Antibody variants against a Bacillaceae LXG domain-containing protein

The target is an LXG domain-containing protein from Bacillaceae, represented by this sequence: MAQRLEQAEQQFLDNYKEFLQTIEEGIGSVAFFYREGFEENGDRLFTQMMEGFDSISTDSMTMLYVFSQKKELDAEMKAFYEKVEEAKRVQELPSIEEKMQRLTSEFMPAFQRWKILVDNVTD

The starting antibody Fv, with its heavy chain (HC) and light chain (LC) each numbered sequentially: VH: QVQLVQSGAEVKKPGASVKVSCKAFGYTFTKSYMHWVRQAPGQGLEWVGWINPNSGDTRYAQKFQGRVTMTRDTSISTAYMELSRLRSDDTAVYYCARNRDGRRSMIGSWGQGTMVTVSS VL: DIQMTQSPSSVSASVGDRVTIACQASQYIMIFVNWYQQRPGKAPQLLIYAAWFLASGVPSRFSGSGSGTDFTLTINSLQPEDFATYYCQQIFNDPPTFGGGTKLEIK

Backbone model:
Amino acid sequence: MAQRLEQAEQQFLDNYKEFLQTIEEGIGSVAFFYREGFEENGDRLFTQMMEGFDSISTDSMTMLYVFSQKKELDAEMKAFYEKVEEAKRVQELPSIEEKMQRLTSEFMPAFQRWKILVDNVTD
Amino acid sequence: QVQLVQSGAEVKKPGASVKVSCKAFGYTFTKSYMHWVRQAPGQGLEWVGWINPNSGDTRYAQKFQGRVTMTRDTSISTAYMELSRLRSDDTAVYYCARNRDGRRSMIGSWGQGTMVTVSS
Amino acid sequence: DIQMTQSPSSVSASVGDRVTIACQASQYIMIFVNWYQQRPGKAPQLLIYAAWFLASGVPSRFSGSGSGTDFTLTINSLQPEDFATYYCQQIFNDPPTFGGGTKLEIK
Repeated sequence: MAQRLEQAEQQFLDNYKEFLQTIEEGIGSVAFFYREGFEENGDRLFTQMMEGFDSISTDSMTMLYVFSQKKELDAEMKAFYEKVEEAKRVQELPSIEEKMQRLTSEFMPAFQRWKILVDNVTD
Repeated sequence: QVQLVQSGAEVKKPGASVKVSCKAFGYTFTKSYMHWVRQAPGQGLEWVGWINPNSGDTRYAQKFQGRVTMTRDTSISTAYMELSRLRSDDTAVYYCARNRDGRRSMIGSWGQGTMVTVSS
Repeated sequence: DIQMTQSPSSVSASVGDRVTIACQASQYIMIFVNWYQQRPGKAPQLLIYAAWFLASGVPSRFSGSGSGTDFTLTINSLQPEDFATYYCQQIFNDPPTFGGGTKLEIK
């Protein structure tokens, strides 16, 4: 059961939802780059998107307050960020086909699940 | 195709008021915030405020609070900015600019600008 | 208010050069930075949104990078039409403040 958020936590939640929307658009762009054979563009964007999660997670007290109010939400957050860590190593993969697999079969389903949970967080 | 068309240049004396219009085309006017941004000659960009065309709610930069009023007429998809008690340092080009649809705080499309000159 | 410190204030460069422009926020703003190009006598145009994403119709020689507080606009292989003034803007909080601008001039 979520506690009512202060204005600062609500602002964080609104910005985090906007960030996830931007990442969702970015997944499509990375997929386009890989499908069209623009591997370097795809790698750069995919890596930038994953590093964006690091910069947000450095504000961990706010994330914990907003997202750790429920046990199930905390577990889902941790599961998703493990996928972020795996995705950071995309440029170590030997082929564009494996990179596309990482994006579409591993990262994207985990991201979509996390986004749904975050979008349903109320104040 | 999104387009923002602003009213023509204005010359005003100190102490007067000016009202600039911005007519929107090519998107649902009420679904995007409209921002106003100004640029004094040879200077950078300065945010003046925004209006939510759906609700009429506004937010103004502190330096303009009490002198600026932003309004809109949804029946003609037009936003307005009125600046009162004009001073010579209000001389600037005034731009309207809108968010991209569905992306709050994301300013994407700009009007052509309206030159407001305040001189005695 | 969040201050955006943009550097350098001007750059002189030649066609074909690679140029970087930096913008630093006074606080953590995630990825919420836009970059604008303004040609003389024209309205600003959105170049990059959310730090990394090219706006529609923007050439791939433009790229954005950074998150948190430090952001960079890079132009690879400058073209004659790229000589303009560039602004960053944070869109994290109101007021959505601009950097002071970087004028890119032909050498």

All structures and binding outcomes described here come from computation, not from experiment.

1. HC R103H replaces an arginine in CDR-H3 that forms salt bridges with target E18 and E25, lies against Q21 and T22, and hydrogen bonds to T22. The mutation is predicted to be tolerated, with no clear change, and the starting design is kept. Histidine rests against target E25 and hydrogen bonds to it, while neighbouring HC R104 takes up E18 through a salt bridge, packing and a backbone hydrogen bond. The adjacent arginine probably compensates for the one removed.

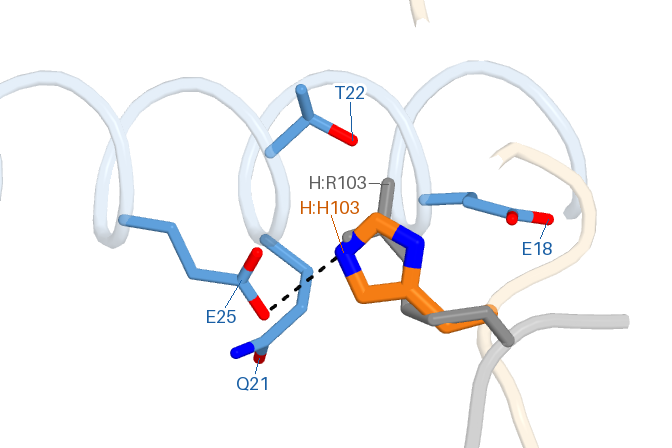
HC R103H beside target E18, Q21, T22 and E25, with the old side chain in gray, the new one in orange and target residues in blue. The close-ups each come from a single predicted structure, whose polar contacts are dashed; the text follows the consensus of the predictions, so the two can differ.

2. HC I107T/LC F92G changes a CDR-H3 isoleucine with no lasting target contact and a CDR-L3 phenylalanine that leans on target N15. The pair is predicted to be neutral and is not carried forward. The threonine makes no lasting contact either, and the glycine only grazes target Q11 and N15. Losing a whole ring at no evident cost suggests that LC F92 contributes little.

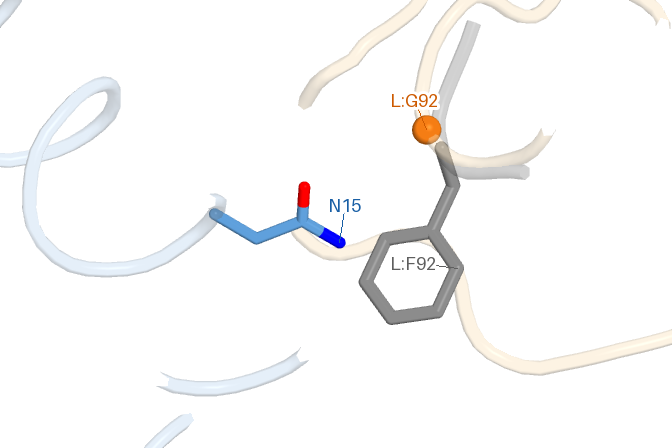
LC F92G beside target N15.

3. HC R103Y/HC M106H/LC F53H alters the arginine paired with target E18 and E25, a CDR-H3 methionine without a stable contact, and a CDR-L2 phenylalanine lying against target T22, G26 and L45. Relative to the starting design, the combination is predicted to be damaging. The variant cannot be placed reliably on the target. Removing a positive charge while making a hydrophobic contact more polar is a plausible cause, but the individual effects cannot be separated.

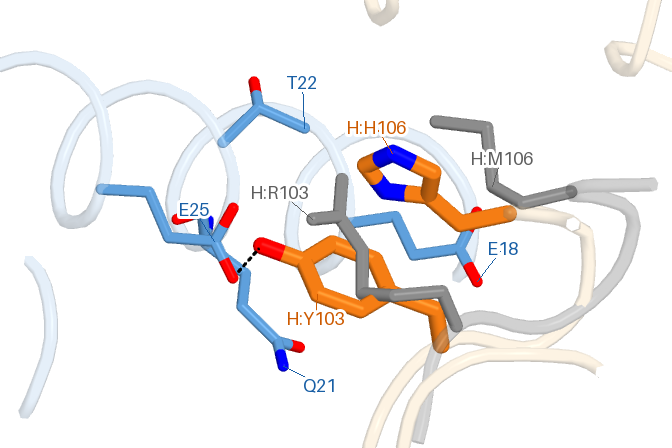
HC R103Y and HC M106H with target E18, Q21, T22 and E25.

4. LC F32P/W52S removes two aromatic side chains: the CDR-L1 phenylalanine touches target N15, E18 and F19, and the CDR-L2 tryptophan covers target Q48, M49 and G52. This variant is predicted to be damaging. Proline holds no persistent contact, and serine reaches only target Q48. LC I31 now meets target E18, but the backbone hydrogen bond between LC G64 and target Q48 disappears. The likely cost is lost buried surface, although proline may also distort its loop.

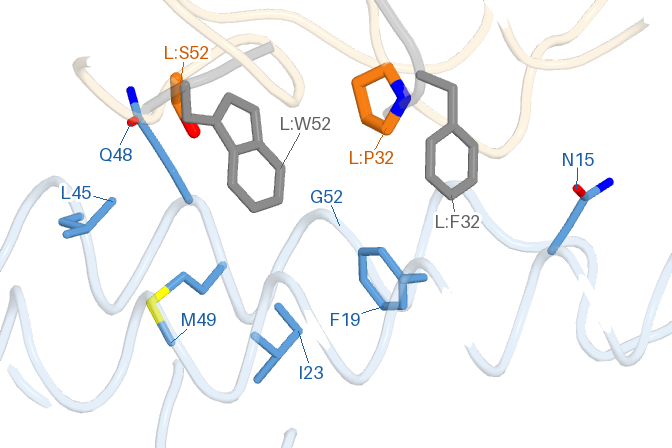
LC F32P/W52S among target N15, F19, I23, L45, Q48, M49 and G52.

5. LC F32S changes only the phenylalanine that sits against target N15, E18 and F19. Serine is predicted to be tolerated, ranking about level with the starting design, which stays in place. It just brushes target N15, while LC A50 settles against target T22. The ring therefore seems dispensable here, which points to the proline or the missing tryptophan as the problem in variant 4.

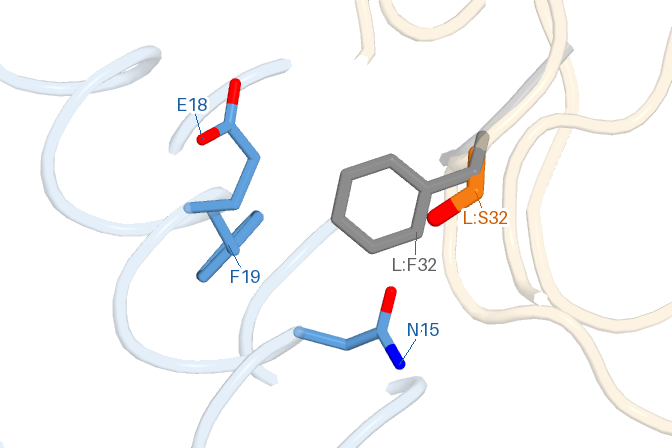
LC F32S beside target N15, E18 and F19.

6. In CDR-L2, LC A50R/W52V replaces an alanine that skims target T22 and the tryptophan spanning target Q48, M49 and G52. The result is predicted to be severely damaging, and no dependable model of the complex emerges. Valine probably cannot cover the surface that the indole does, and arginine may be too large for the alanine's place. Either mutation, or both, could be responsible.

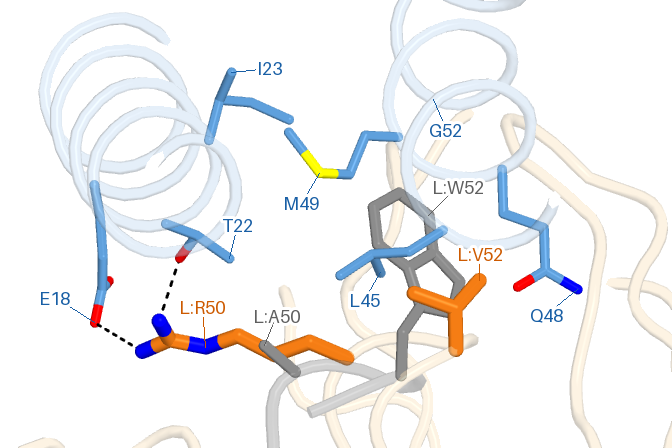
LC A50R/W52V among target E18, T22, I23, L45, Q48, M49 and G52.

7. LC M30Y exchanges a CDR-L1 methionine that contacts target N15 and I56. It is predicted to be neutral, so the methionine stays. Tyrosine keeps the contact with target I56 but not N15. Elsewhere, LC S67 gains a hydrogen bond to target S55 and LC F32 loses its packing against target F19. These small gains and losses appear to cancel.

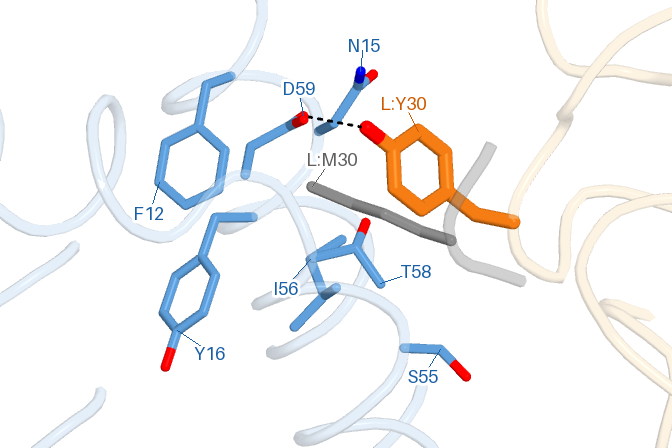
LC M30Y with nearby target residues, including N15, Y16, S55 and I56.

8. LC F53Y adds a hydroxyl to the ring that rests on target T22, G26 and L45. Small as it is, the mutation is predicted to be severely damaging. The modelled binding arrangement is too uncertain to give new contacts. One reasonable inference is that the phenylalanine already fills a tight, largely nonpolar space, where a hydroxyl would clash or be buried without a hydrogen-bonding partner.

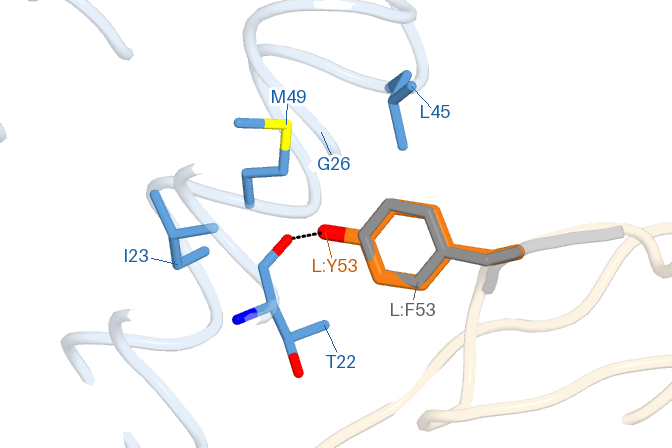
LC F53Y among target T22, I23, G26, L45 and M49.

9. HC S105H/LC N93D changes a CDR-H3 serine with no stable target contact and a CDR-L3 asparagine that grazes target Q11. Together they are predicted to be advantageous, and this variant becomes the best design so far. The histidine lightly touches target E18, whereas the aspartate has no lasting contact. Such marginal changes do not explain the improvement, and neither mutation can be credited alone.

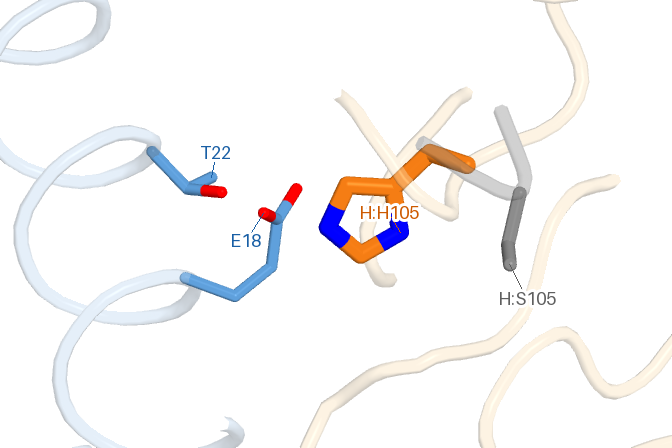
HC S105H near target E18 and T22, with the previous binder superimposed on the new pose.

10. LC F53M replaces the CDR-L2 ring, which in the best design so far contacts target T22, G26, L45 and M49. Methionine is predicted to be advantageous and is carried forward. It lies along target T22, E25 and G26. LC I31 and LC A50 close onto target T22, and LC W52 reaches target I23, although LC G64 loses its backbone hydrogen bond to target Q48 and LC F92 its packing with target N15. A slimmer, flexible hydrophobic side chain may let its neighbours sit closer to this helix.

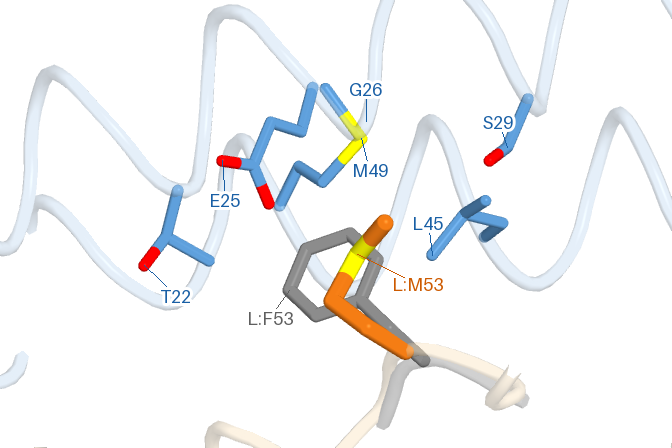
LC F53M among target T22, E25, G26, S29, L45 and M49.

11. HC M34I/HC R100E/LC M53F alters a CDR-H1 methionine with no persistent target contact, a CDR-H3 arginine that brushes target E25, and the methionine along target T22, E25 and G26. Against the best design so far, this set is predicted to be strongly damaging. Neither new HC residue holds the target, and the phenylalanine returns to target T22, G26 and L45. Backbone hydrogen bonds form at LC G64 and LC F92, but HC R103 loses packing with target E18 and Q21, as does LC I31 with target T22. Reversing the preceding gain probably contributes, and a glutamate near target E25 may add repulsion.

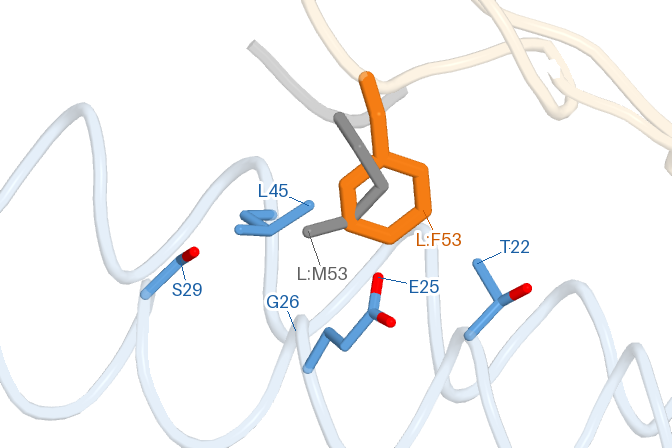
LC M53F among target T22, E25, G26, S29 and L45.

12. LC M30D/I31L/F32M rewrites a stretch of CDR-L1 in which the methionine touches target N15 and I56, the isoleucine F19 and T22, and the phenylalanine N15 and E18. The variant is predicted to be damaging and is set aside. Aspartate retains only target I56, leucine retains only F19, and the new methionine scarcely reaches N15. LC G64 regains its backbone hydrogen bond to target Q48, but packing is lost between LC Y28 and target S55 and between LC W52 and target I23. Thinner packing and a charge beside a hydrophobic residue may both matter.

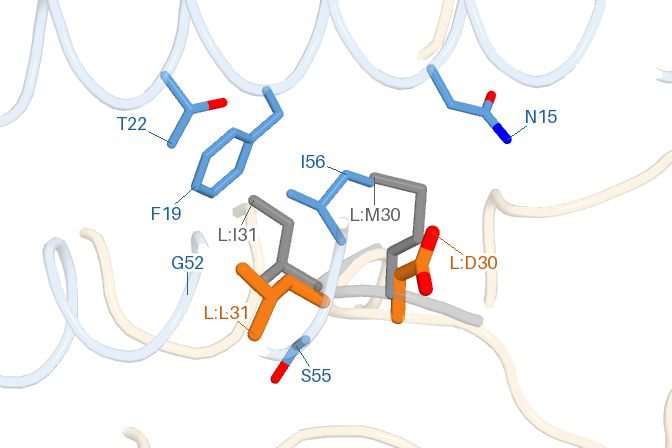
LC M30D/I31L with target N15, F19, T22, G52, S55 and I56.

13. HC S32T/LC I91L/LC D93N changes one residue in CDR-H1 and two in CDR-L3, none in sustained contact with the target. The combination is predicted to be advantageous and becomes the best design so far. Of the new residues, only the restored asparagine touches the target, faintly, at Q11. The new bonds arise in CDR-H3: HC R104 and HC H105 form backbone hydrogen bonds with target E18, and HC H105 also hydrogen bonds to target N15. The mutations may act indirectly by repositioning that loop, though which of them matters is unresolved.

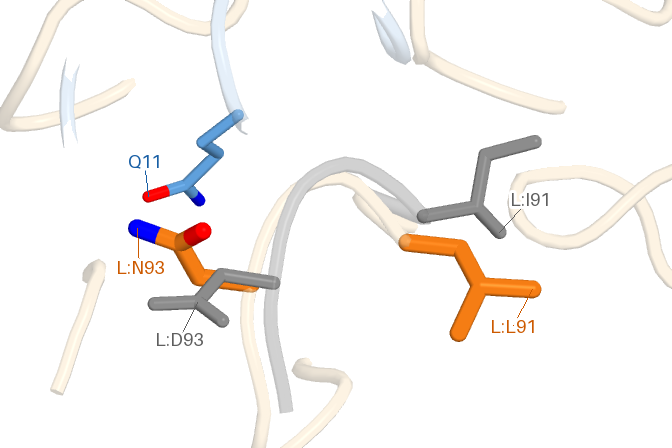
LC I91L/D93N with target Q11.

14. LC F32L/M53F replaces a phenylalanine now resting on target E18 and the methionine against target T22, E25 and G26. The effect is predicted to be strongly damaging. Leucine contacts target N15, and the new phenylalanine meets T22, G26, L45 and M49. Contacts appear at HC G102, LC G64 and LC F92, yet HC H105 loses its hydrogen bonds to target N15 and E18, and HC R103 its packing with E18. Since serine is tolerated at LC 32 in the starting design, the ring at LC 53 is the likelier cause, although this variant does not isolate it.

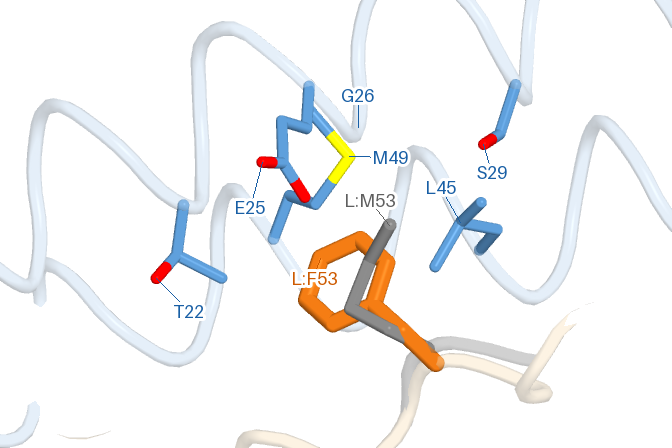
LC M53F with target T22, E25, G26, S29, L45 and M49.

15. HC H105N/LC I31V shortens two side chains. The histidine hydrogen bonds to target N15 and engages E18 through packing and a backbone hydrogen bond, while the isoleucine lies against target F19 and T22. The pair is predicted to be damaging. Asparagine preserves those contacts except for the backbone bond, and valine reaches only target F19. LC W52 shifts from target G52 toward F19 and T22, and LC F92 meets target N15. The smaller residues may loosen the fit along the helix, but their shares are unknown.

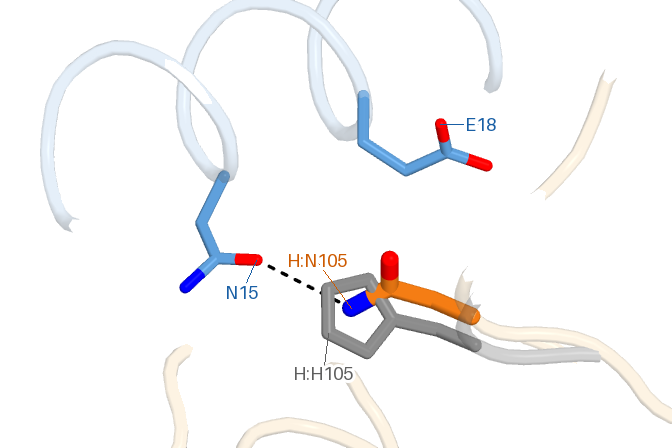
HC H105N beside target N15 and E18.

16. HC R100N/R103H replaces two CDR-H3 arginines. In the best design so far, the first forms a salt bridge with target E25, and the second pairs with target E18 and E25 while contacting Q21 and T22. Removing both is predicted to be severely damaging, and the antibody's position on the target becomes uncertain. HC R103H alone is tolerated in the starting design, so the loop may be able to spare one positive charge but not two. HC R100N could also be costly by itself.

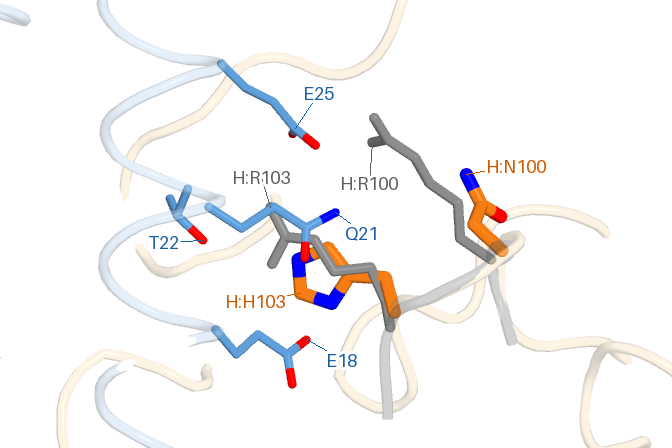
HC R100N/R103H near target E18, Q21, T22 and E25, with the variant superimposed on the earlier design's pose.

The best design overall is variant 13, which differs from the start by HC S32T/S105H and LC F53M/I91L. Its predicted binding ranks far above that of the starting design, and its interface is modelled with confidence.

Its sequence: VH: QVQLVQSGAEVKKPGASVKVSCKAFGYTFTKTYMHWVRQAPGQGLEWVGWINPNSGDTRYAQKFQGRVTMTRDTSISTAYMELSRLRSDDTAVYYCARNRDGRRHMIGSWGQGTMVTVSS VL: DIQMTQSPSSVSASVGDRVTIACQASQYIMIFVNWYQQRPGKAPQLLIYAAWMLASGVPSRFSGSGSGTDFTLTINSLQPEDFATYYCQQLFNDPPTFGGGTKLEIK

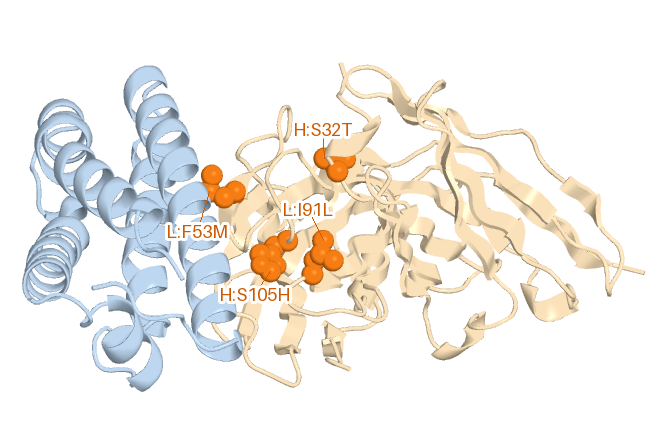
The whole final complex, with the target in pale blue, the binder in pale orange and side chains that differ from the start as orange spheres.

The predictions favor a binder that offers positive charge to the target's helical glutamates, E18 and E25. HC R100 and HC R103 supply the salt bridges, supported by hydrogen bonds from HC R104 and HC H105 to target E18, from HC H105 to target N15, and from LC Y49 to target E25. Variants that replace HC R100, always alongside other mutations, rank far lower.

Beside this polar patch, the models favor closely fitted hydrophobic side chains. LC W52 provides a broad aromatic surface over target I23, L45, Q48, M49 and G52, and LC I31 spans target F19 and T22, although both are varied only in combinations. The clearest single preference is at LC 53, where methionine ranks above phenylalanine and tyrosine far below it. There is more latitude at LC 30, 32 and 92, which accept tyrosine, serine and glycine, respectively, in the starting design. On these predictions, the changes to avoid are stripping several positive charges from CDR-H3, shrinking LC W52, and placing a ring, especially a polar one, at LC 53.